User: Which surface of the target, an ASCH domain-containing protein from Bacillota, does this nanobody cover?

Target: MQHIMRLNPSPFAMIENREKTIELRLNDEKRRLVNIGDEITFINTEDNRKTLKTEIVNIYKFKSFEELYAVLPLLKCGYTKEDVKTATPEDMLAYYSAKQQEKYGVLGIEIKVIS

Starting nanobody: AVQLQASGGGFVQPGGSLRLSCAASGFTPYLNAMGWFRQAPGKEREFVSAIRLYSGRTYYADSVKGRFTISRDNSKNTVYLQMNSLRAEDTATYYCAAGNYGLRSVSSVDYWGQGTQVTVSS

Predicted structure:
């Protein structure tokens, strides 16, 4: 199955360079349709002509980003060496409210670039 | 898309002060931090300071700690860099940036403003 997801320029480039291998999302109704072996086409939000094809190699489910941050390798989630030292699950509140996290739960989606 | 408008650069003597401003316009709900980077001629763009927009926590490069202060207005769409005790080595083009993950690396930047020149010379 194929899925389409949008990414801002920096996480897009980090996946392209294979520095980021885990995408973080809510486990909302659309994400509950993803399975290991599915493809995700990422589209750059600032240049829709830039796309990356990836394959889902693992899916990690948690109740919240607090729980996710305690387990997953943050350097693979988009944090740099400089930023990982101050990484906090509060960073994800800029994208997903506490109410959304409580309602849906959260995912780490591990991917590899295929084109 | 987000547009970042930087201002406040100029020419100043060593020991002087400048205040840079950066106003974000457009839609910004997918941004975690704003900050400043700088680039001197012949050098790579380097981190100066950042502020996490949600928590208000601030971060500084070692070279500017104690001399520069980053802040934000109450609307969280404008950030400021107060630069005190300026030195010749602070001469650079200063770039406002917005992005993710605390914004301490150019690789975390989603949006760049146009540069504003800061020149520190006697």

Advisor: It covers target Asn8 to Ser10, Glu46, and a stretch of loop and helix from Gly78 to Tyr95 that includes the acidic Asp83 and Asp91. Numbering is sequential along each chain, not by an antibody scheme. All structures and outcomes here are computed predictions, untested by experiment.

User: What does Asn32→Asp + Tyr101→Gly + Asp110→His do to the binder?

Advisor: Asn32 rests against target Ala94, Tyr101 against Gly78 and Tyr79, and Asp110 hydrogen-bonds to Asn8 and Ser10. The variant is predicted to be strongly deleterious. It cannot be placed reliably, and no single mutation can be blamed.

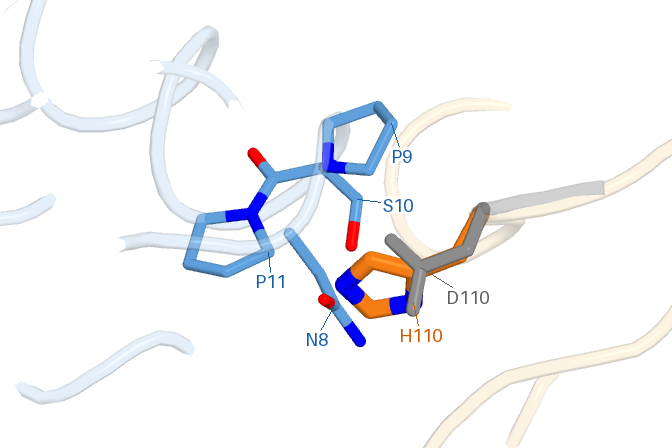
Asp110→His overlaid on the earlier pose near target Asn8 and Ser10, with the old side chain gray, the new orange and target residues blue. These views use one predicted model apiece and draw its polar contacts as dashes; the text goes by what most predictions agree on, which may be fewer bonds.

User: And Arg52→Asn alone?

Advisor: Arg52, in CDR2, hydrogen-bonds to target Thr86 and forms a salt bridge with Asp91. Replacing it is predicted to be strongly deleterious, leaving no dependable pose. Short, neutral asparagine probably lacks the reach and charge this acidic patch favors.

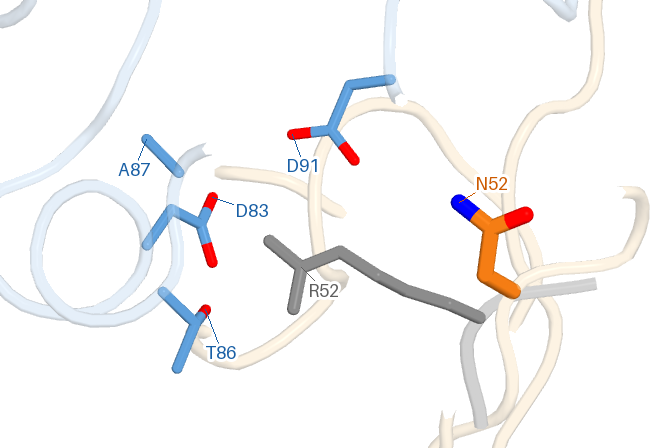
Arg52→Asn beside target Asp83, Thr86 and Asp91.

User: What about Tyr30→Val + Leu31→Tyr + Tyr54→Phe?

Advisor: In CDR1, Tyr30 lies against target Tyr95 and Leu31 grazes Ala94; Tyr54 in CDR2 has no steady partner. This combination is predicted to be beneficial and becomes the best design so far. Val30 meets target Ala94 and Tyr95 while its backbone bonds to Asn8, Tyr31 makes only light contact, and Phe54 settles against target Leu93. Better nonpolar contact may explain the gain, though the credit cannot be divided.

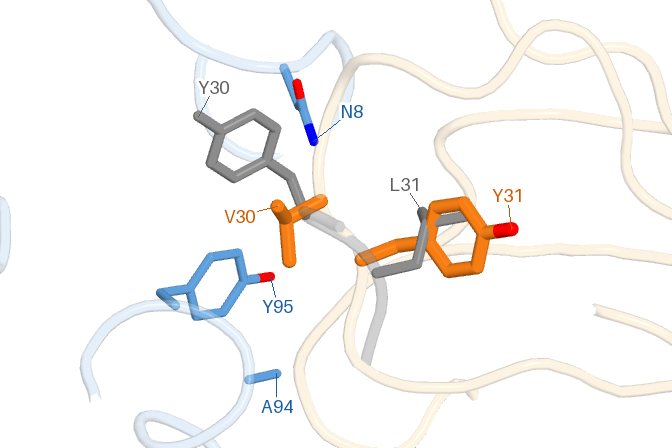
Tyr30→Val + Leu31→Tyr near target Asn8, Ala94 and Tyr95.

User: From there, Tyr31→Leu + Ser108→Tyr + Asp110→Leu?

Advisor: Tyr31 brushes target Ala94 and Tyr95, Ser108 skims Ser10, Met14, Thr80 and Asp83, and Asp110 bonds to Asn8 and Ser10. The predicted effect is strongly deleterious, with no trustworthy placement. Leucine cannot replace aspartate's side-chain hydrogen bonds, which may contribute.

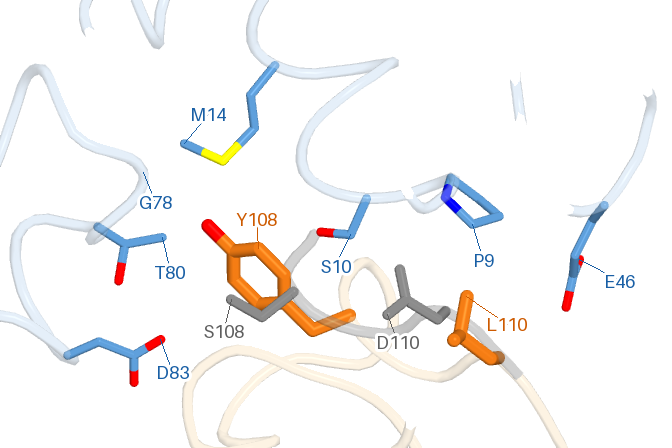
Ser108→Tyr + Asp110→Leu near target Ser10, Met14 and Asp83.

User: How does Tyr101→Trp fare?

Advisor: Tyr101, in CDR3, lies against target Gly78 and Tyr79 and bonds to the Cys77 backbone. Tryptophan is predicted to be strongly deleterious. It bonds to the target's Gly78 backbone instead and touches Tyr79, Asp83, Asp91 and Met92, while binder Asp110 loses its bond to Asn8. The larger ring may displace the loop despite reaching more residues.

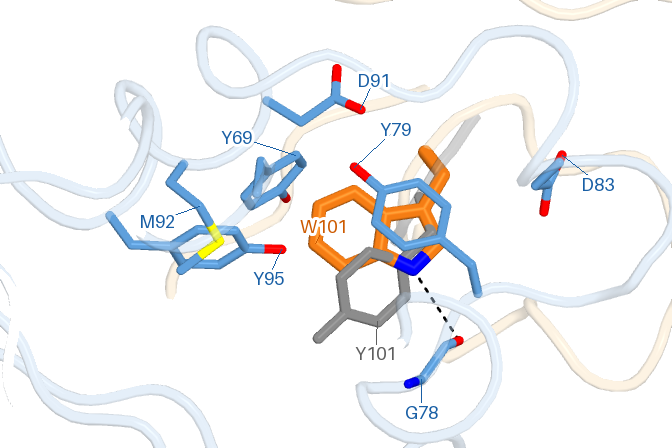
Tyr101→Trp among target Gly78, Tyr79, Asp91 and Met92.

User: What happens with Tyr31→Val + Phe54→Met + Ser108→Asn?

Advisor: Phe54 contacts target Leu93, while Tyr31 and Ser108 only skim the surface. Together the mutations are predicted to be strongly deleterious. Met54 reaches target Leu93 and Ala94, and the other two remain peripheral. The cost may be indirect: binder Asn32 loses its bond to target Asp91, and the backbones of binder Leu103 and Arg104 lose theirs to Asp83.

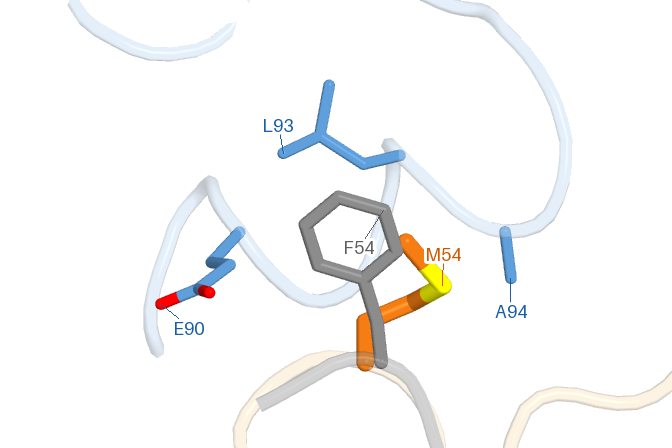
Phe54→Met beside target Glu90, Leu93 and Ala94.

User: And Pro29→Leu + Val30→Trp + Ser105→Lys?

Advisor: Pro29 grazes target Asn8 and Glu46, Val30 contacts Asn8, Ala94 and Tyr95, and Ser105 meets Thr80 and Glu82. This variant is predicted to be strongly deleterious and has no reliable pose. All three side chains grow, so crowding is plausible.

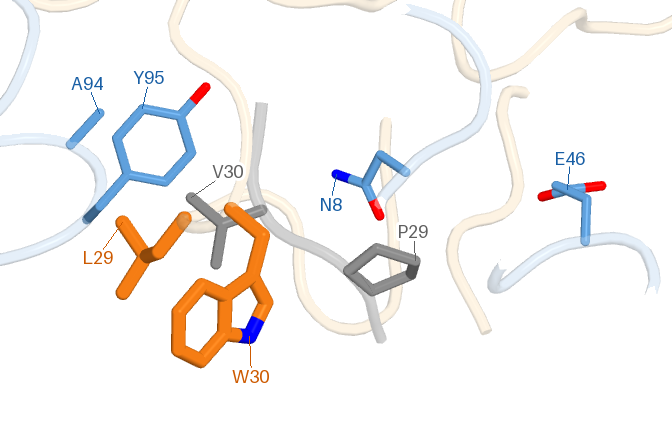
Pro29→Leu + Val30→Trp near target Asn8, Glu46 and Tyr95.

User: What does Asn32→Ser do?

Advisor: Asn32 hydrogen-bonds to the backbone of target Asp91. Serine is predicted to be beneficial and is carried forward. It only brushes target Asp91, Ala94 and Tyr95, but binder Arg52 gains a salt bridge to Asp83, and Tyr101 now touches Asp91. The backbone bond to target Asp83 passes from binder Leu103 and Arg104 to Gly102. A smaller residue may let the neighboring loops settle more favorably.

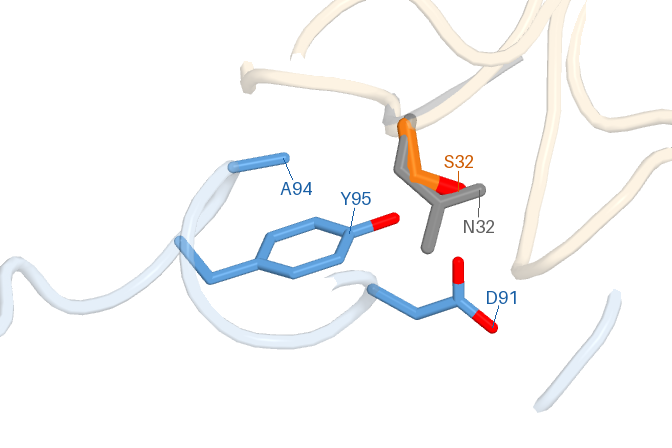
Asn32→Ser beside target Asp91, Ala94 and Tyr95.

User: How about Asn100→Pro + Gly102→Tyr + Ser105→Gly?

Advisor: Asn100 bonds to target Tyr95, the Gly102 backbone bonds to Asp83, and Ser105 touches Thr80. The set is predicted to be strongly deleterious, with no convincing pose. Adding proline and moving a glycine could reshape CDR3.

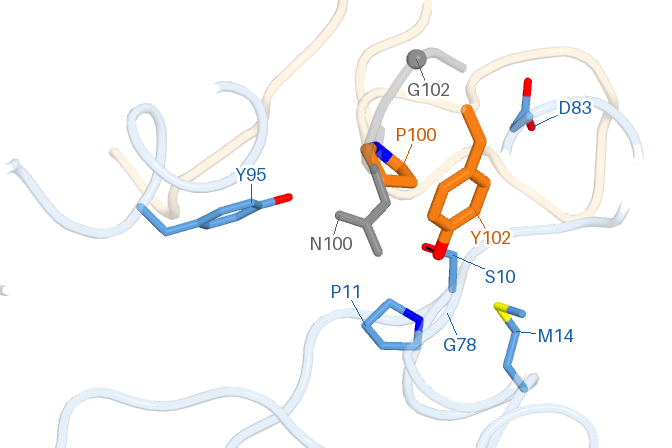
Asn100→Pro + Gly102→Tyr near target Ser10, Asp83 and Tyr95.

User: And Ser32→Ile + Arg104→Leu + Asp110→Ile?

Advisor: Ser32 sits lightly by target Asp91, Arg104 lies along Glu82 and Asp83, and Asp110 engages Asn8 through Ser10. These mutations are predicted to be strongly deleterious. No clear pose emerges; hydrophobic side chains probably suit these largely polar partners poorly.

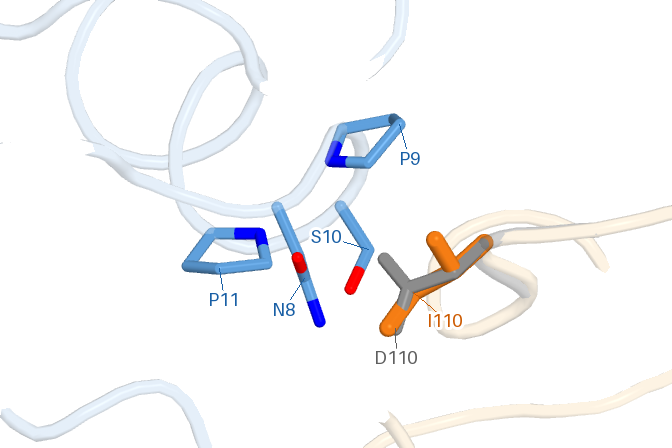
Asp110→Ile overlaid on the earlier pose near target Asn8, Pro9 and Ser10.

User: What about Val30→Tyr + Arg52→Ser + Gly102→Pro?

Advisor: Val30 contacts target Asn8 and Tyr95, Arg52 bridges Asp83 and Asp91, and Gly102 bonds to Asp83. The prediction is strongly deleterious, without a dependable placement. Serine cannot form salt bridges and proline has no backbone NH to donate; either could matter.

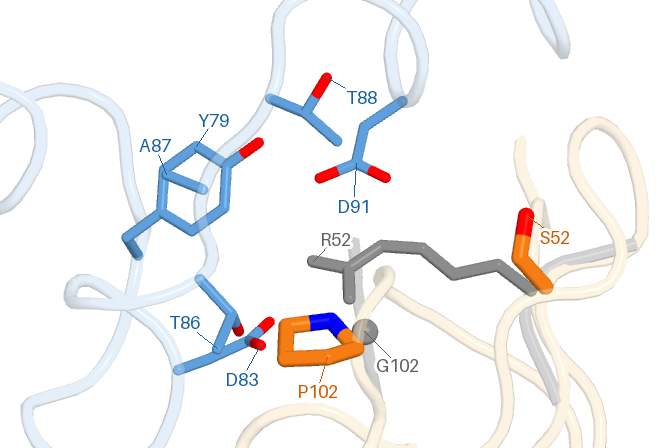
Arg52→Ser + Gly102→Pro overlaid on the earlier pose near target Asp83, Thr86 and Asp91.

User: And Val30→Tyr + Phe54→Tyr + Asn100→Gly?

Advisor: Val30 and Asn100 both contact target Tyr95, and Phe54 meets Leu93. This variant is predicted to be deleterious. Tyr30 keeps the backbone bond to target Asn8, Tyr54 shifts to Ala94, and Gly100 gives up the bond to Tyr95. That loss may contribute, as may the broken bridge from binder Arg52 to Asp83.

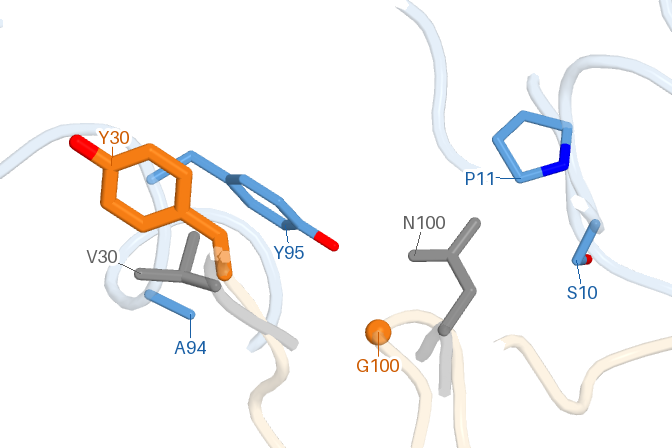
Val30→Tyr + Asn100→Gly near target Ser10, Ala94 and Tyr95.

User: How does Tyr101→Met compare?

Advisor: Tyr101 bonds to the target's Cys77 backbone and touches Gly78, Tyr79 and Asp91. Methionine is predicted to be deleterious. Of those partners it keeps only Tyr79. Taken with tryptophan, this suggests the site favors tyrosine's particular ring size and hydroxyl.

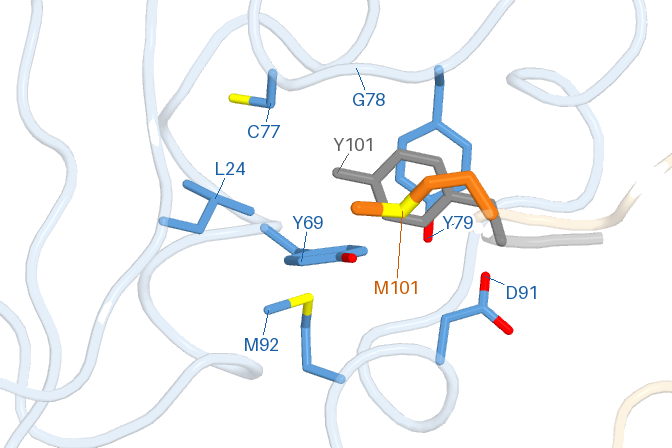
Tyr101→Met among target Cys77, Gly78, Tyr79 and Asp91.

User: What about Asp110→Ser?

Advisor: Asp110 touches target Asn8 and Pro9 and bonds to both backbone and side chain of Ser10. The mutation is predicted to be deleterious. Serine retains only target Pro9 and the Ser10 backbone bond, probably because one hydroxyl cannot span what a carboxylate does.

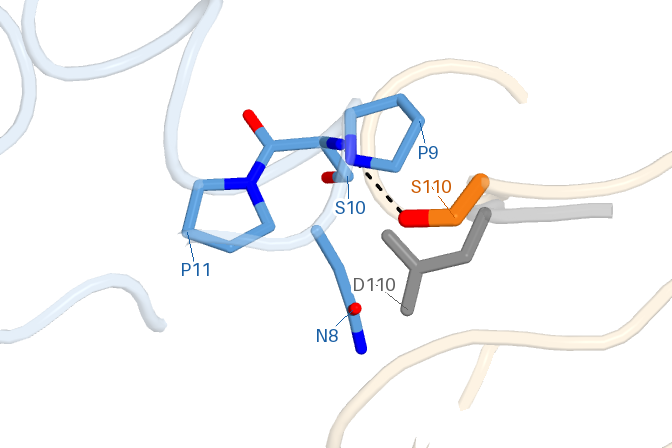
Asp110→Ser beside target Asn8, Pro9 and Ser10.

User: And Tyr31→Ile?

Advisor: Tyr31 only grazes target Ala94 and Tyr95. Isoleucine is predicted to be strongly deleterious. It brushes target Asn8 and Ala94, so direct contacts do not explain the drop. Binder Arg52 and Gly102 lose their links to Asp83, and Tyr101 its bond to Cys77, although other bonds to Asp83 form; the loops may have shifted.

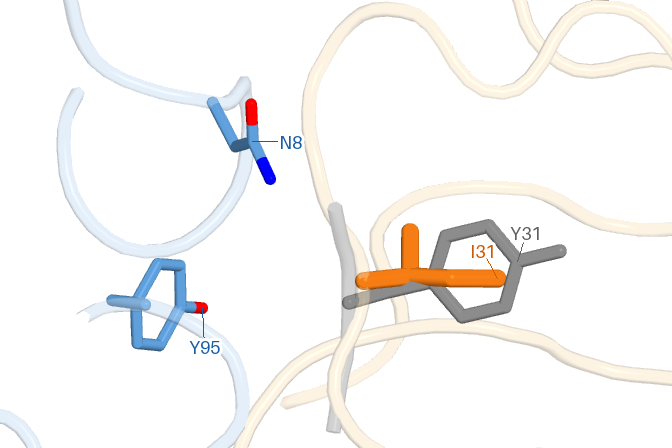
Tyr31→Ile near target Asn8 and Tyr95.

User: What does Tyr59→Arg + Asn100→Gly + Tyr101→Leu do?

Advisor: Tyr59 rests against target Thr86, Asn100 bonds to Tyr95, and Tyr101 bonds to Cys77. The combination is predicted to be strongly deleterious. Arg59 gains a salt bridge to target Asp83 as binder Arg52 loses its own. Leu101 still touches target Gly78 and Tyr79, but the bonds to Cys77 and Tyr95 vanish, losses the new bridge apparently cannot offset.

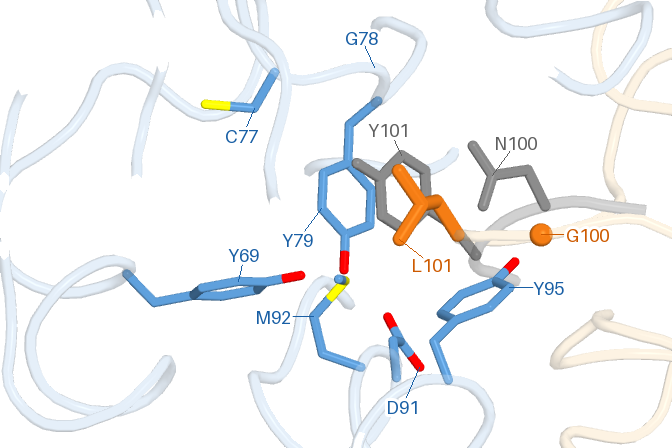
Asn100→Gly + Tyr101→Leu near target Cys77, Tyr79 and Tyr95.

User: Which design is best overall?

Advisor: The one carrying Tyr30→Val + Leu31→Tyr + Asn32→Ser + Tyr54→Phe. It is predicted to improve on the start, and its interface is modelled with moderate confidence.

Final nanobody: AVQLQASGGGFVQPGGSLRLSCAASGFTPVYSAMGWFRQAPGKEREFVSAIRLFSGRTYYADSVKGRFTISRDNSKNTVYLQMNSLRAEDTATYYCAAGNYGLRSVSSVDYWGQGTQVTVSS

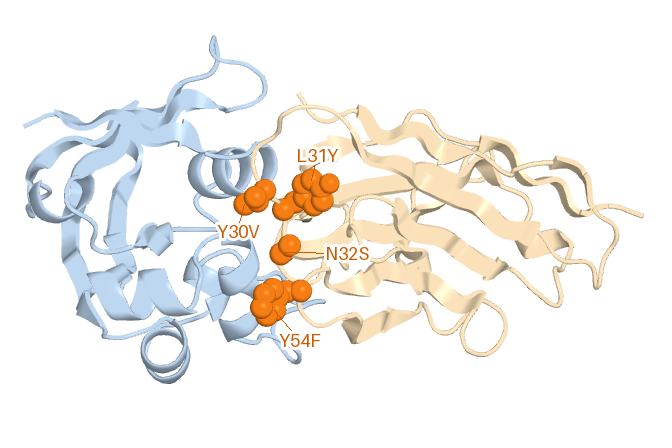
The final complex, with the target pale blue, the binder pale orange and side chains that differ from the start as orange spheres.

User: What does this target want from a binder?

Advisor: The predictions favor a long, positive Arg52 between target Asp83 and Asp91, Tyr101 with its ring and hydroxyl along target Cys77 to Tyr79, and the Asp110 carboxylate at target Ser10. In CDR1, they prefer tyrosine to isoleucine at 31 and serine to asparagine at 32, although both make little contact. Binder Val30 and Asn100 at target Tyr95, Phe54 at Leu93, and Gly102 at Asp83 also look useful, but their support comes only from combined mutations.

The predictions argue against removing the charge at binder position 52 or 110, putting a larger ring or a nonaromatic chain at 101, and, less certainly, introducing proline at 100 or 102.